User: The target is GTP cyclohydrolase 1 from Micromonosporaceae: MTRPTPQQALSDWVASLHPDIPAVAAAIAASQAEAPDRISSAYREMLSGYRTNRDDLIKVTVELDESTEYAGLVVARDIPFVSLCAHHFLPFFGHIQMAYQPGRIILGIGKLPRLVDMRARRFQIQEFIARDLCDDLMDGAHARGAFVQTSARHLCVCGRGPNKPEVWNTTTYARGSLGHWRQLPNDA

The starting design is a 65-residue minibinder: SERIIYIPKEKKARDKMYEIAKKELVKEGLADKYKVGALDPNAKSDEYEVTVGADVYAVVVKRKN

Structure prediction before any mutation:
């Protein structure tokens, strides 16, 4: 017994979508002849969030002596993200706005975009990205409060079914000292 | 544009946060992609006023270009 290669599995699946239309099977055959691993590699990248966990990313990189009291608020704006809709495996993408009020630590500068990628590069539901990022700040980084807002367009809305290309879905999650926030302050 | 803004609780902490941000960029290997600035009331396009109480003392880290 042999496992099918990713290339053979993809060819079989794509051909099965319209088995009486040879052009469909021919399209994936042509793509794979040009670059055999291109489709699989793209999806492995889009699903790379499963390979990392929150605690590995949130290792303390900046621990101020008594001066965590100096950092009243950390705000991150316009962090880009791309994800795959768990219902249709079609992309949704947009930006994330985040804020947290630090406790004893401040996350390193590169940690916030990496945390976003870890949560977004999965089969996902947009609301869970906001919730889980907020929880990562509160429970992983021990923030006194956290706020996360995601804004995204979904290809399953824009490119099929409803076909509404200008629809933006916004989700918000907030906990602790920032639990009453509805948006980031000073959006000038 | 992707940016991270550190808003200290008081004015005297701003310079310390600025130095911490600079050190972190080097430590993380991100100095090629990001620059650290202070809020400058004379800056034109890439500086935002971030208000904390009556005073403005933000440290802004954003992508170059």
């Amino acid at each position: 017994m042999t496992r099918p290669t990713p290339q053979q599995a993809l060819s079989d699946w794509v051909a099965s979508l319209h088995p009486d239309i040879p052009a469909v099977a021919a399209a994936i055959a042509a793509s794979q002849a040009e670059a055999p691993d291109r489709i699989s590699s793209a999806y492995r990248e889009m699903l790379s969030g499963y390979r990392t966990n929150r605690d590995d990313l949130i290792k303390v990189t900046v621990e101020l002596d008594e001066s965590t009291e100096y950092a009243g608020l950390v705000v991150a704006r316009d962090i880009p993200f791309v994800s795959l809709c768990a219902h249709h495996f079609l992309p949704f993408f947009g930006h994330i706005q985040m804020a947290y009020q630090p406790g004893r630590i401040i996350l390193g500068i590169g940690k916030l975009p990496r945390l976003v990628d870890m949560r977004a590069r999965r089969f996902q539901i947009q609301e869970f990205i906001a919730r889980d990022l907020c929880d990562d700040l509160m429970d992983g980084a021990h923030a006194r409060g956290a706020f996360v807002q995601t804004s995204a367009r979904h290809l399953c809305v824009c490119g099929r079914g409803p076909n509404k290309p200008e629809v933006w879905n916004t989700t918000t999650y907030a906990r602790g000292s920032l639990g009453h926030w509805r948006q980031l302050p000073n959006d000038a | 544009s992707e940016r991270i803004i550190y808003i200290p609780k008081e004015k005297k902490a701003r310079d310390k946060m600025y130095e911490i941000a600079k050190k972190e960029l080097v430590k993380e290997g991100l100095a090629d992609k990001y620059k650290v600035g202070a809020l400058d009331p004379n800056a034109k396009s890439d500086e935002y006023e971030v208000t904390v109480g009556a005073d403005v003392y933000a440290v802004v880290v954003k992508r170059k270009n």

Where is the site?

Expert: It spans the target's strand residues from Gly72 to Pro80, the helical stretches Thr68 to Tyr70 and Ile109 to Pro113, and loop residues including Val62, Asp78, Ile106 and Ala188. All structures and binding effects here are computed from models, not measured. Each variant is compared with the reference, the best design so far. Initially that is the starting design, which has no dependable pose and so no assignable contacts.

User: Is complex formation favoured or disfavoured by Glu24Met, in the binder's helix?

Expert: Disfavoured, the prediction says. Trading a charge for a hydrophobic side chain leaves the pose unresolved, so no contacts explain the decline.

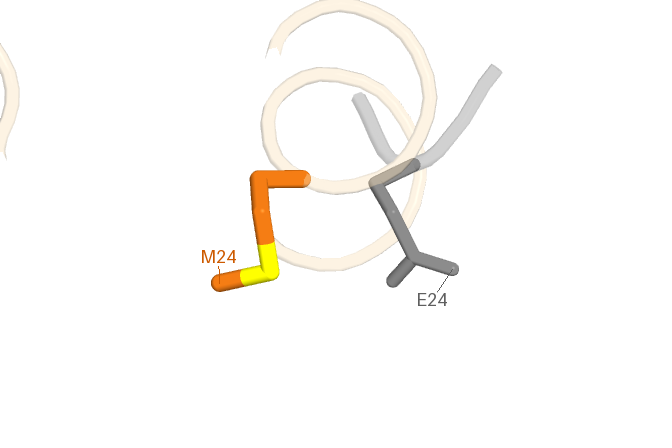
Glu24Met, with the old binder overlaid on the new pose, the old side chain gray and the new orange; no target residue (blue in other close-ups) is near enough to draw. Dashes in these pictures mark polar contacts in a single prediction; a bond that most other predictions lack is treated as absent in the text.

User: With Ile4Phe + Ala13Gln + Val61Ile, in the first strand, helix and last strand, is binding tightened or loosened?

Expert: Loosened, by the look of the model. All three side chains grow, but placement stays uncertain and none can be singled out.

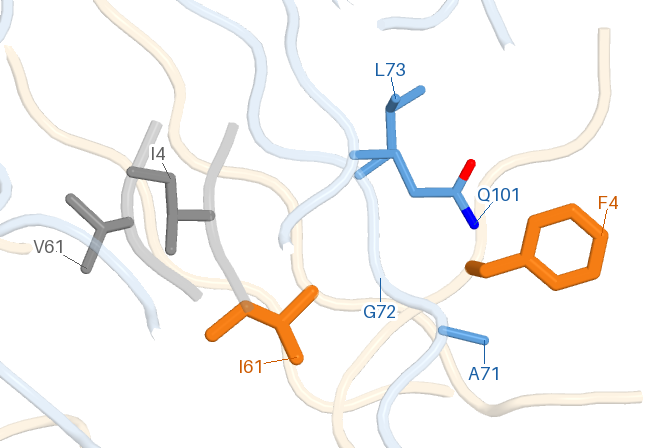
Ile4Phe and Val61Ile near target Ala71, Gly72, Leu73 and Gln101, with the old binder overlaid on the new pose.

User: Is Ile4Val + Lys9Met + Glu10Val, in the first strand and following loop, likely to harm binding?

Expert: Yes, it is predicted to be harmful. The loop swaps two charges for hydrophobic groups, and no clear interface emerges.

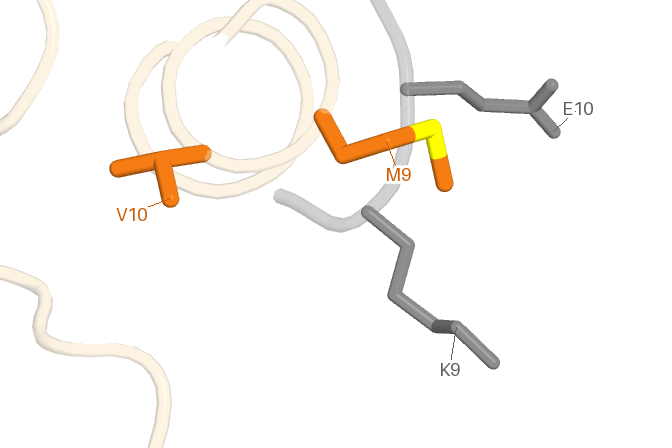
Lys9Met and Glu10Val, with the old binder overlaid on the new pose and no target residue near enough to draw.

User: Tighter or looser binding after Ile7Tyr, in the first strand?

Expert: Looser, as modelled. With the binder still unsettled, the aromatic ring has no reliable partner and the cause is unclear.

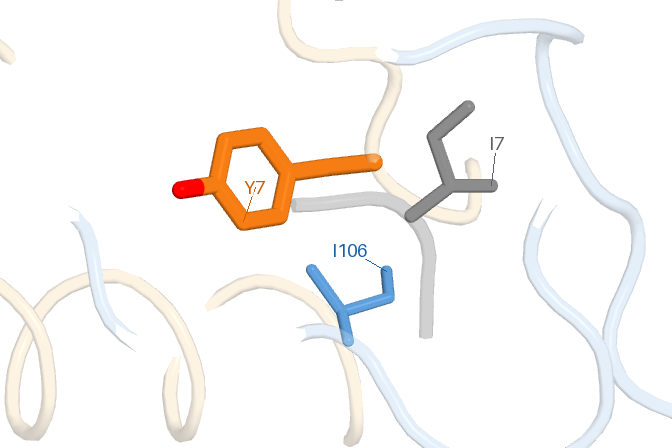
Ile7Tyr near target Ile106, with the old binder overlaid on the new pose.

User: Does Ser1Lys + Ile5Glu + Val61Leu, at the N-terminus and in the first and last strands, favour complex formation?

Expert: It is predicted to disfavour it. Again, no trustworthy pose shows why.

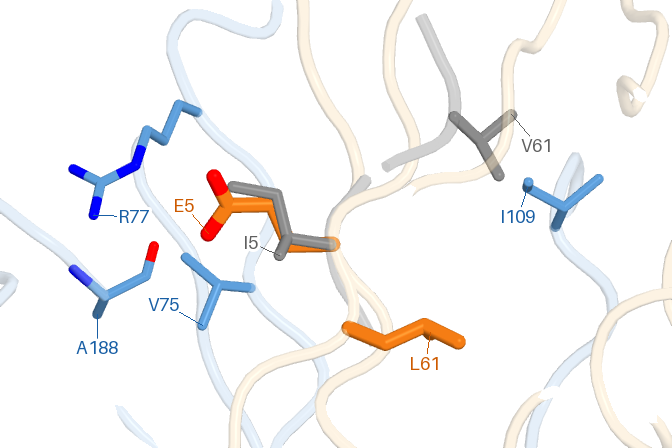
Ile5Glu and Val61Leu with target Val75, Arg77, Ile109 and Ala188.

User: Is binding tightened or loosened by Glu10Thr + Glu24Met + Arg63Lys, in a loop, the helix and the last strand?

Expert: Greatly tightened in the prediction, and this becomes the reference. A defined pose appears, with the binder's first strand paired against the target's strand. Binder Met24 rests on target Gly108 and Ile109, a plausible home for a hydrophobic side chain, while Thr10 and Lys63 make no lasting contact. Yet Glu24Met alone fared worse, so the gain belongs to the combination.

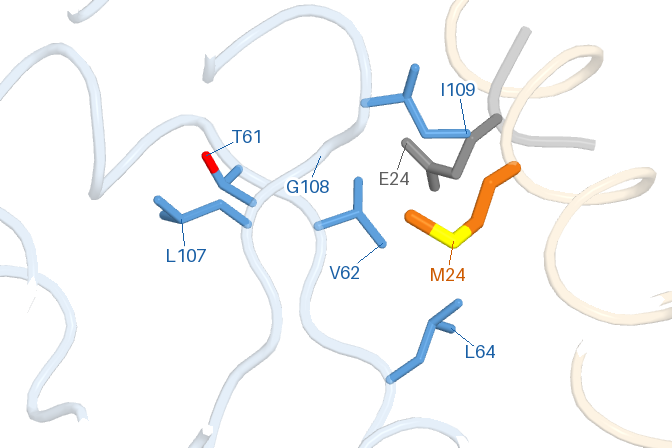
Glu24Met with target Thr61, Val62, Leu64, Leu107, Gly108 and Ile109.

User: Binder Glu2, near the N-terminus, lies against target Ile79 and Pro80. Is Glu2Met likely to be harmful?

Expert: Yes, the model suggests so. Methionine keeps target Ile79 and exchanges Pro80 for Pro113. Elsewhere binder Ile5 and Val61 gain packing, but Tyr34 and Val52 leave target Ile109, and Met24 leaves target Gly108. A hydrophobic residue here may disturb how the rest of the binder sits.

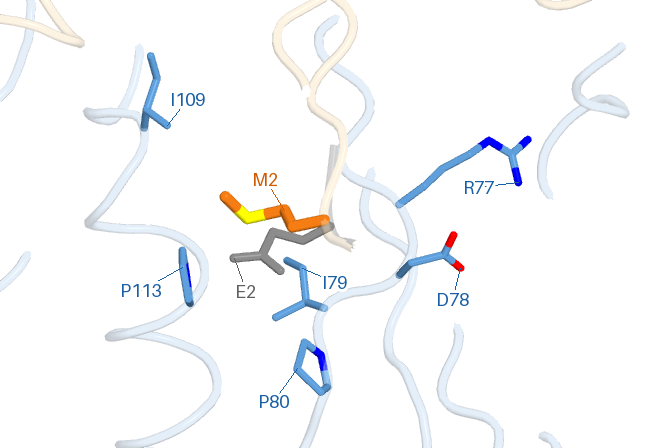
Glu2Met with target Arg77 to Pro80, Ile109 and Pro113.

User: Binder Tyr6, in the first strand, touches target Ala71 and Val74; Leu30, in a loop, touches target Ile109; and strand residue Glu49 has no stable partner. Tighter or looser after Tyr6Glu + Leu30Ile + Glu49Trp?

Expert: Predicted to be far looser, and the defined pose is lost. Putting a carboxylate against nonpolar residues in place of a ring is a plausible cause, though the substitutions are not separated.

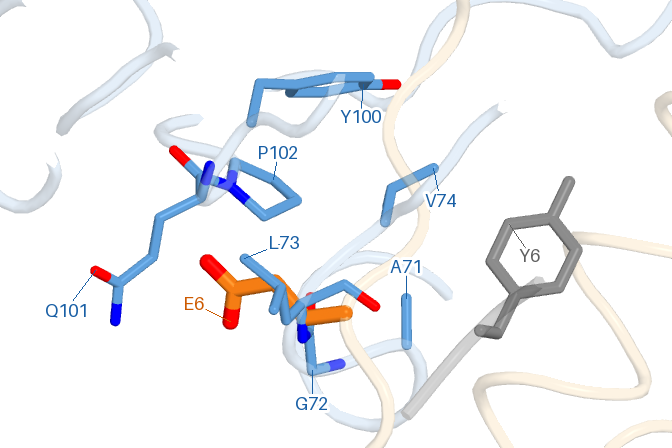
Tyr6Glu, overlaid on the earlier pose, with target Ala71 to Val74 and Tyr100 to Pro102.

User: Besides Glu2's contacts, binder Ile5 makes a backbone hydrogen bond with target Val75 and leans on Arg77, while binder Ala13 meets target Tyr70. Is the complex favoured by Glu2Asn + Ile5Met + Ala13Val?

Expert: Strongly disfavoured in the model, with no reliable placement left. Losing a strand-friendly, beta-branched isoleucine might weaken the pairing, or valine might crowd target Tyr70. Neither is tested alone.

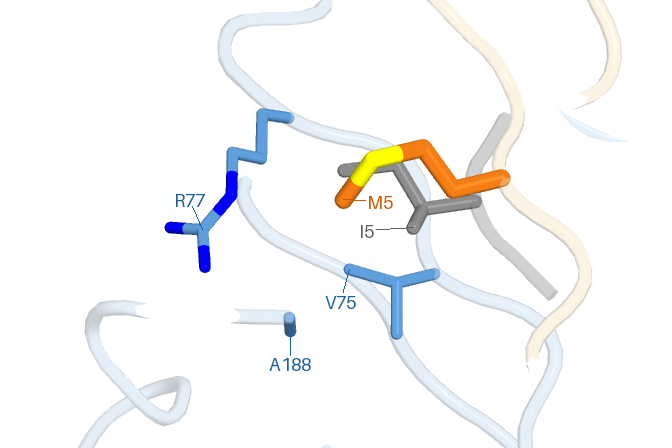
Ile5Met with target Val75, Arg77 and Ala188.

User: What about Glu2Arg + Met17Phe + Lys62Arg? Binder Met17, in the helix, contacts target Tyr70 and Ala71, while Lys62, in the last strand, holds nothing consistently.

Expert: Binding looks much loosened in the prediction, and the pose shifts. Binder Arg2 keeps only target Pro80, Phe17 meets target Val74 and Ile106, and Arg62 hydrogen-bonds to target Asp187's backbone. Other packing appears, but binder Arg3 loses its salt bridge to target Asp78, which may outweigh those gains. No single substitution can be blamed.

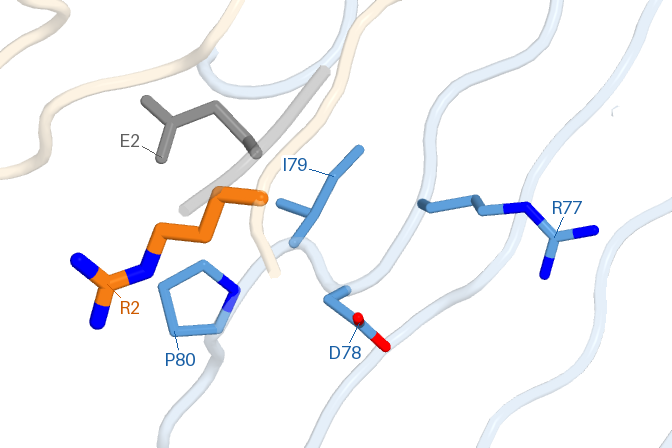
Glu2Arg with target Arg77, Asp78, Ile79 and Pro80.

User: Binder Glu28, in the helix, sits against target Gly108 and Ile109 and hydrogen-bonds to the backbone of Ile109 and Gly110. Is Glu28Ser likely to hurt?

Expert: Yes, severely by the prediction, and the pose becomes uncertain. Glutamate probably caps exposed backbone NH groups at the start of the target's helix. Serine lacks both the reach and the charge.

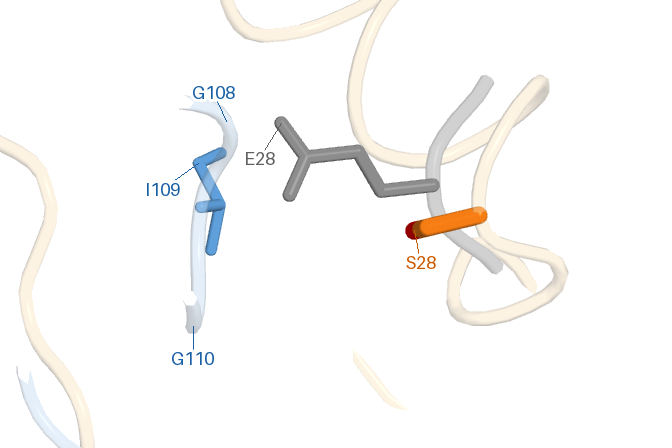
Glu28Ser with target Gly108, Ile109 and Gly110.

User: Binder Arg3, in the first strand, pairs its backbone with target Arg77, lies along it despite their like charges, and salt-bridges to Asp78. Tighter or looser after Arg3Val?

Expert: Far looser, as computed. Valine touches target Ile109 instead, without the backbone bond or salt bridge. Binder Ile4 also leaves target Leu112, and Ile5 leaves target Arg77, although Met24 and Val61 gain packing. Arginine's long, charged side chain probably secures this end of the strand pairing.

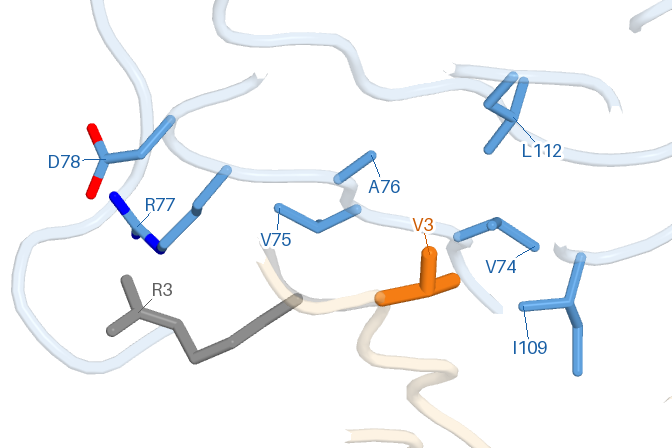
Arg3Val with target Val74 to Asp78, Ile109 and Leu112.

User: Binder Leu25, in the helix, rests on target Ile109, near Glu28's hydrogen bonds, and Lys62 is unengaged. Is the complex favoured or disfavoured by Leu25Met + Glu28Asp + Lys62Ala?

Expert: Heavily disfavoured, according to the model. Met25 still meets target Ile109 and Ala62 remains unengaged, but Asp28 only grazes target Gly108 and Ile109, without the hydrogen bonds. The substitution is not isolated, but together with the serine result it suggests that length matters: aspartate keeps the charge and is one methylene shorter.

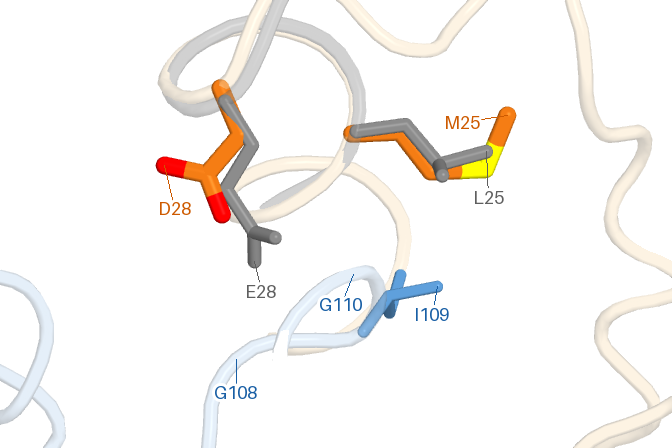
Glu28Asp and Leu25Met with target Gly108, Ile109 and Gly110.

User: Binder Gly53, in a loop, has no persistent contact. With Gly53Ala, is binding tightened or loosened?

Expert: Tightened, by the look of the prediction, so this becomes the reference. Ala53 forms a backbone hydrogen bond with target Ala188, which binder Ile7 now touches too, and binder Ser1 hydrogen-bonds to target Asp78. Alanine may stiffen the loop in a shape that suits the target's tail. That apparently outweighs some lost packing by binder Glu2, Met17 and Val52, and binder Glu49's approach to the like-charged target Asp78.

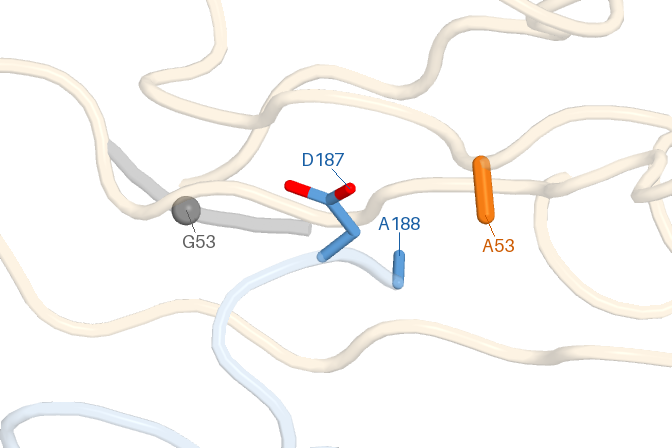
Gly53Ala with target Asp187 and Ala188, with the old binder overlaid on the new pose.

User: Binder Arg3 holds target Arg77 and Asp78, loop residue Pro8 touches target Tyr70, and Tyr34, in the second strand, touches target Ile109. Is Arg3Trp + Pro8Tyr + Tyr34Leu likely to be harmful?

Expert: Yes, it is predicted to be very harmful, leaving no settled pose. Tryptophan, like valine, cannot form the salt bridge, though the other substitutions may contribute.

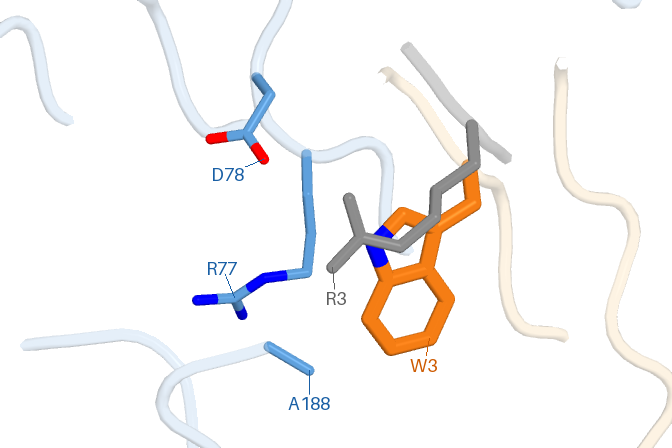
Arg3Trp with target Arg77, Asp78 and Ala188.

User: Which design is best overall?

Expert: The one carrying Glu10Thr + Glu24Met + Gly53Ala + Arg63Lys, which has a confidently modelled interface and is predicted to bind far better than the start: SERIIYIPKTKKARDKMYEIAKKMLVKEGLADKYKVGALDPNAKSDEYEVTVAADVYAVVVKKKN

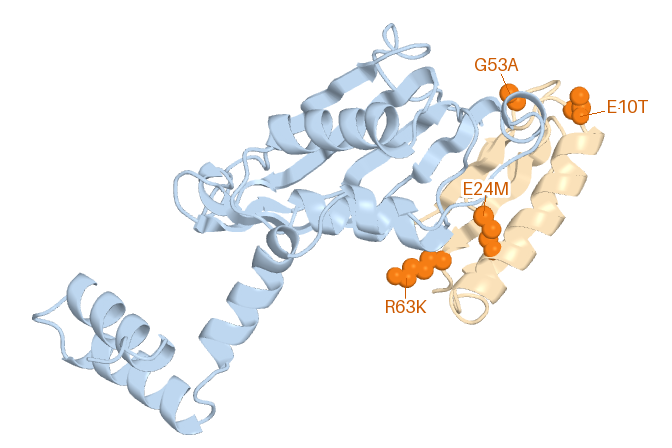
The final complex, with the target pale blue, the binder pale orange and side chains that differ from the start as orange spheres.

User: What does this target want from a binder?

Expert: The predictions favour a paired strand, with the backbones of binder Arg3, Ile5, Ile7 and Lys9 bonded to target Arg77, Val75, Leu73 and Glu69. Position 3 suits arginine, which reaches target Asp78, and position 28 suits glutamate, which reaches the backbone of target Ile109 and Gly110.

Hydrophobic binder side chains at 4, 24, 25, 30, 34 and 61 gather around target Ile109. Binder Tyr6 covers target Val74, while Pro8, Ala13 and Lys16 meet target Tyr70. Alanine is preferred to glycine at binder position 53, beside the target's tail.

The predictions argue against shortening binder Glu28, replacing Arg3 with a hydrophobic residue, or putting methionine at position 2. Less certainly, they discourage a charge at position 6, and new packing that comes at the expense of the polar anchors.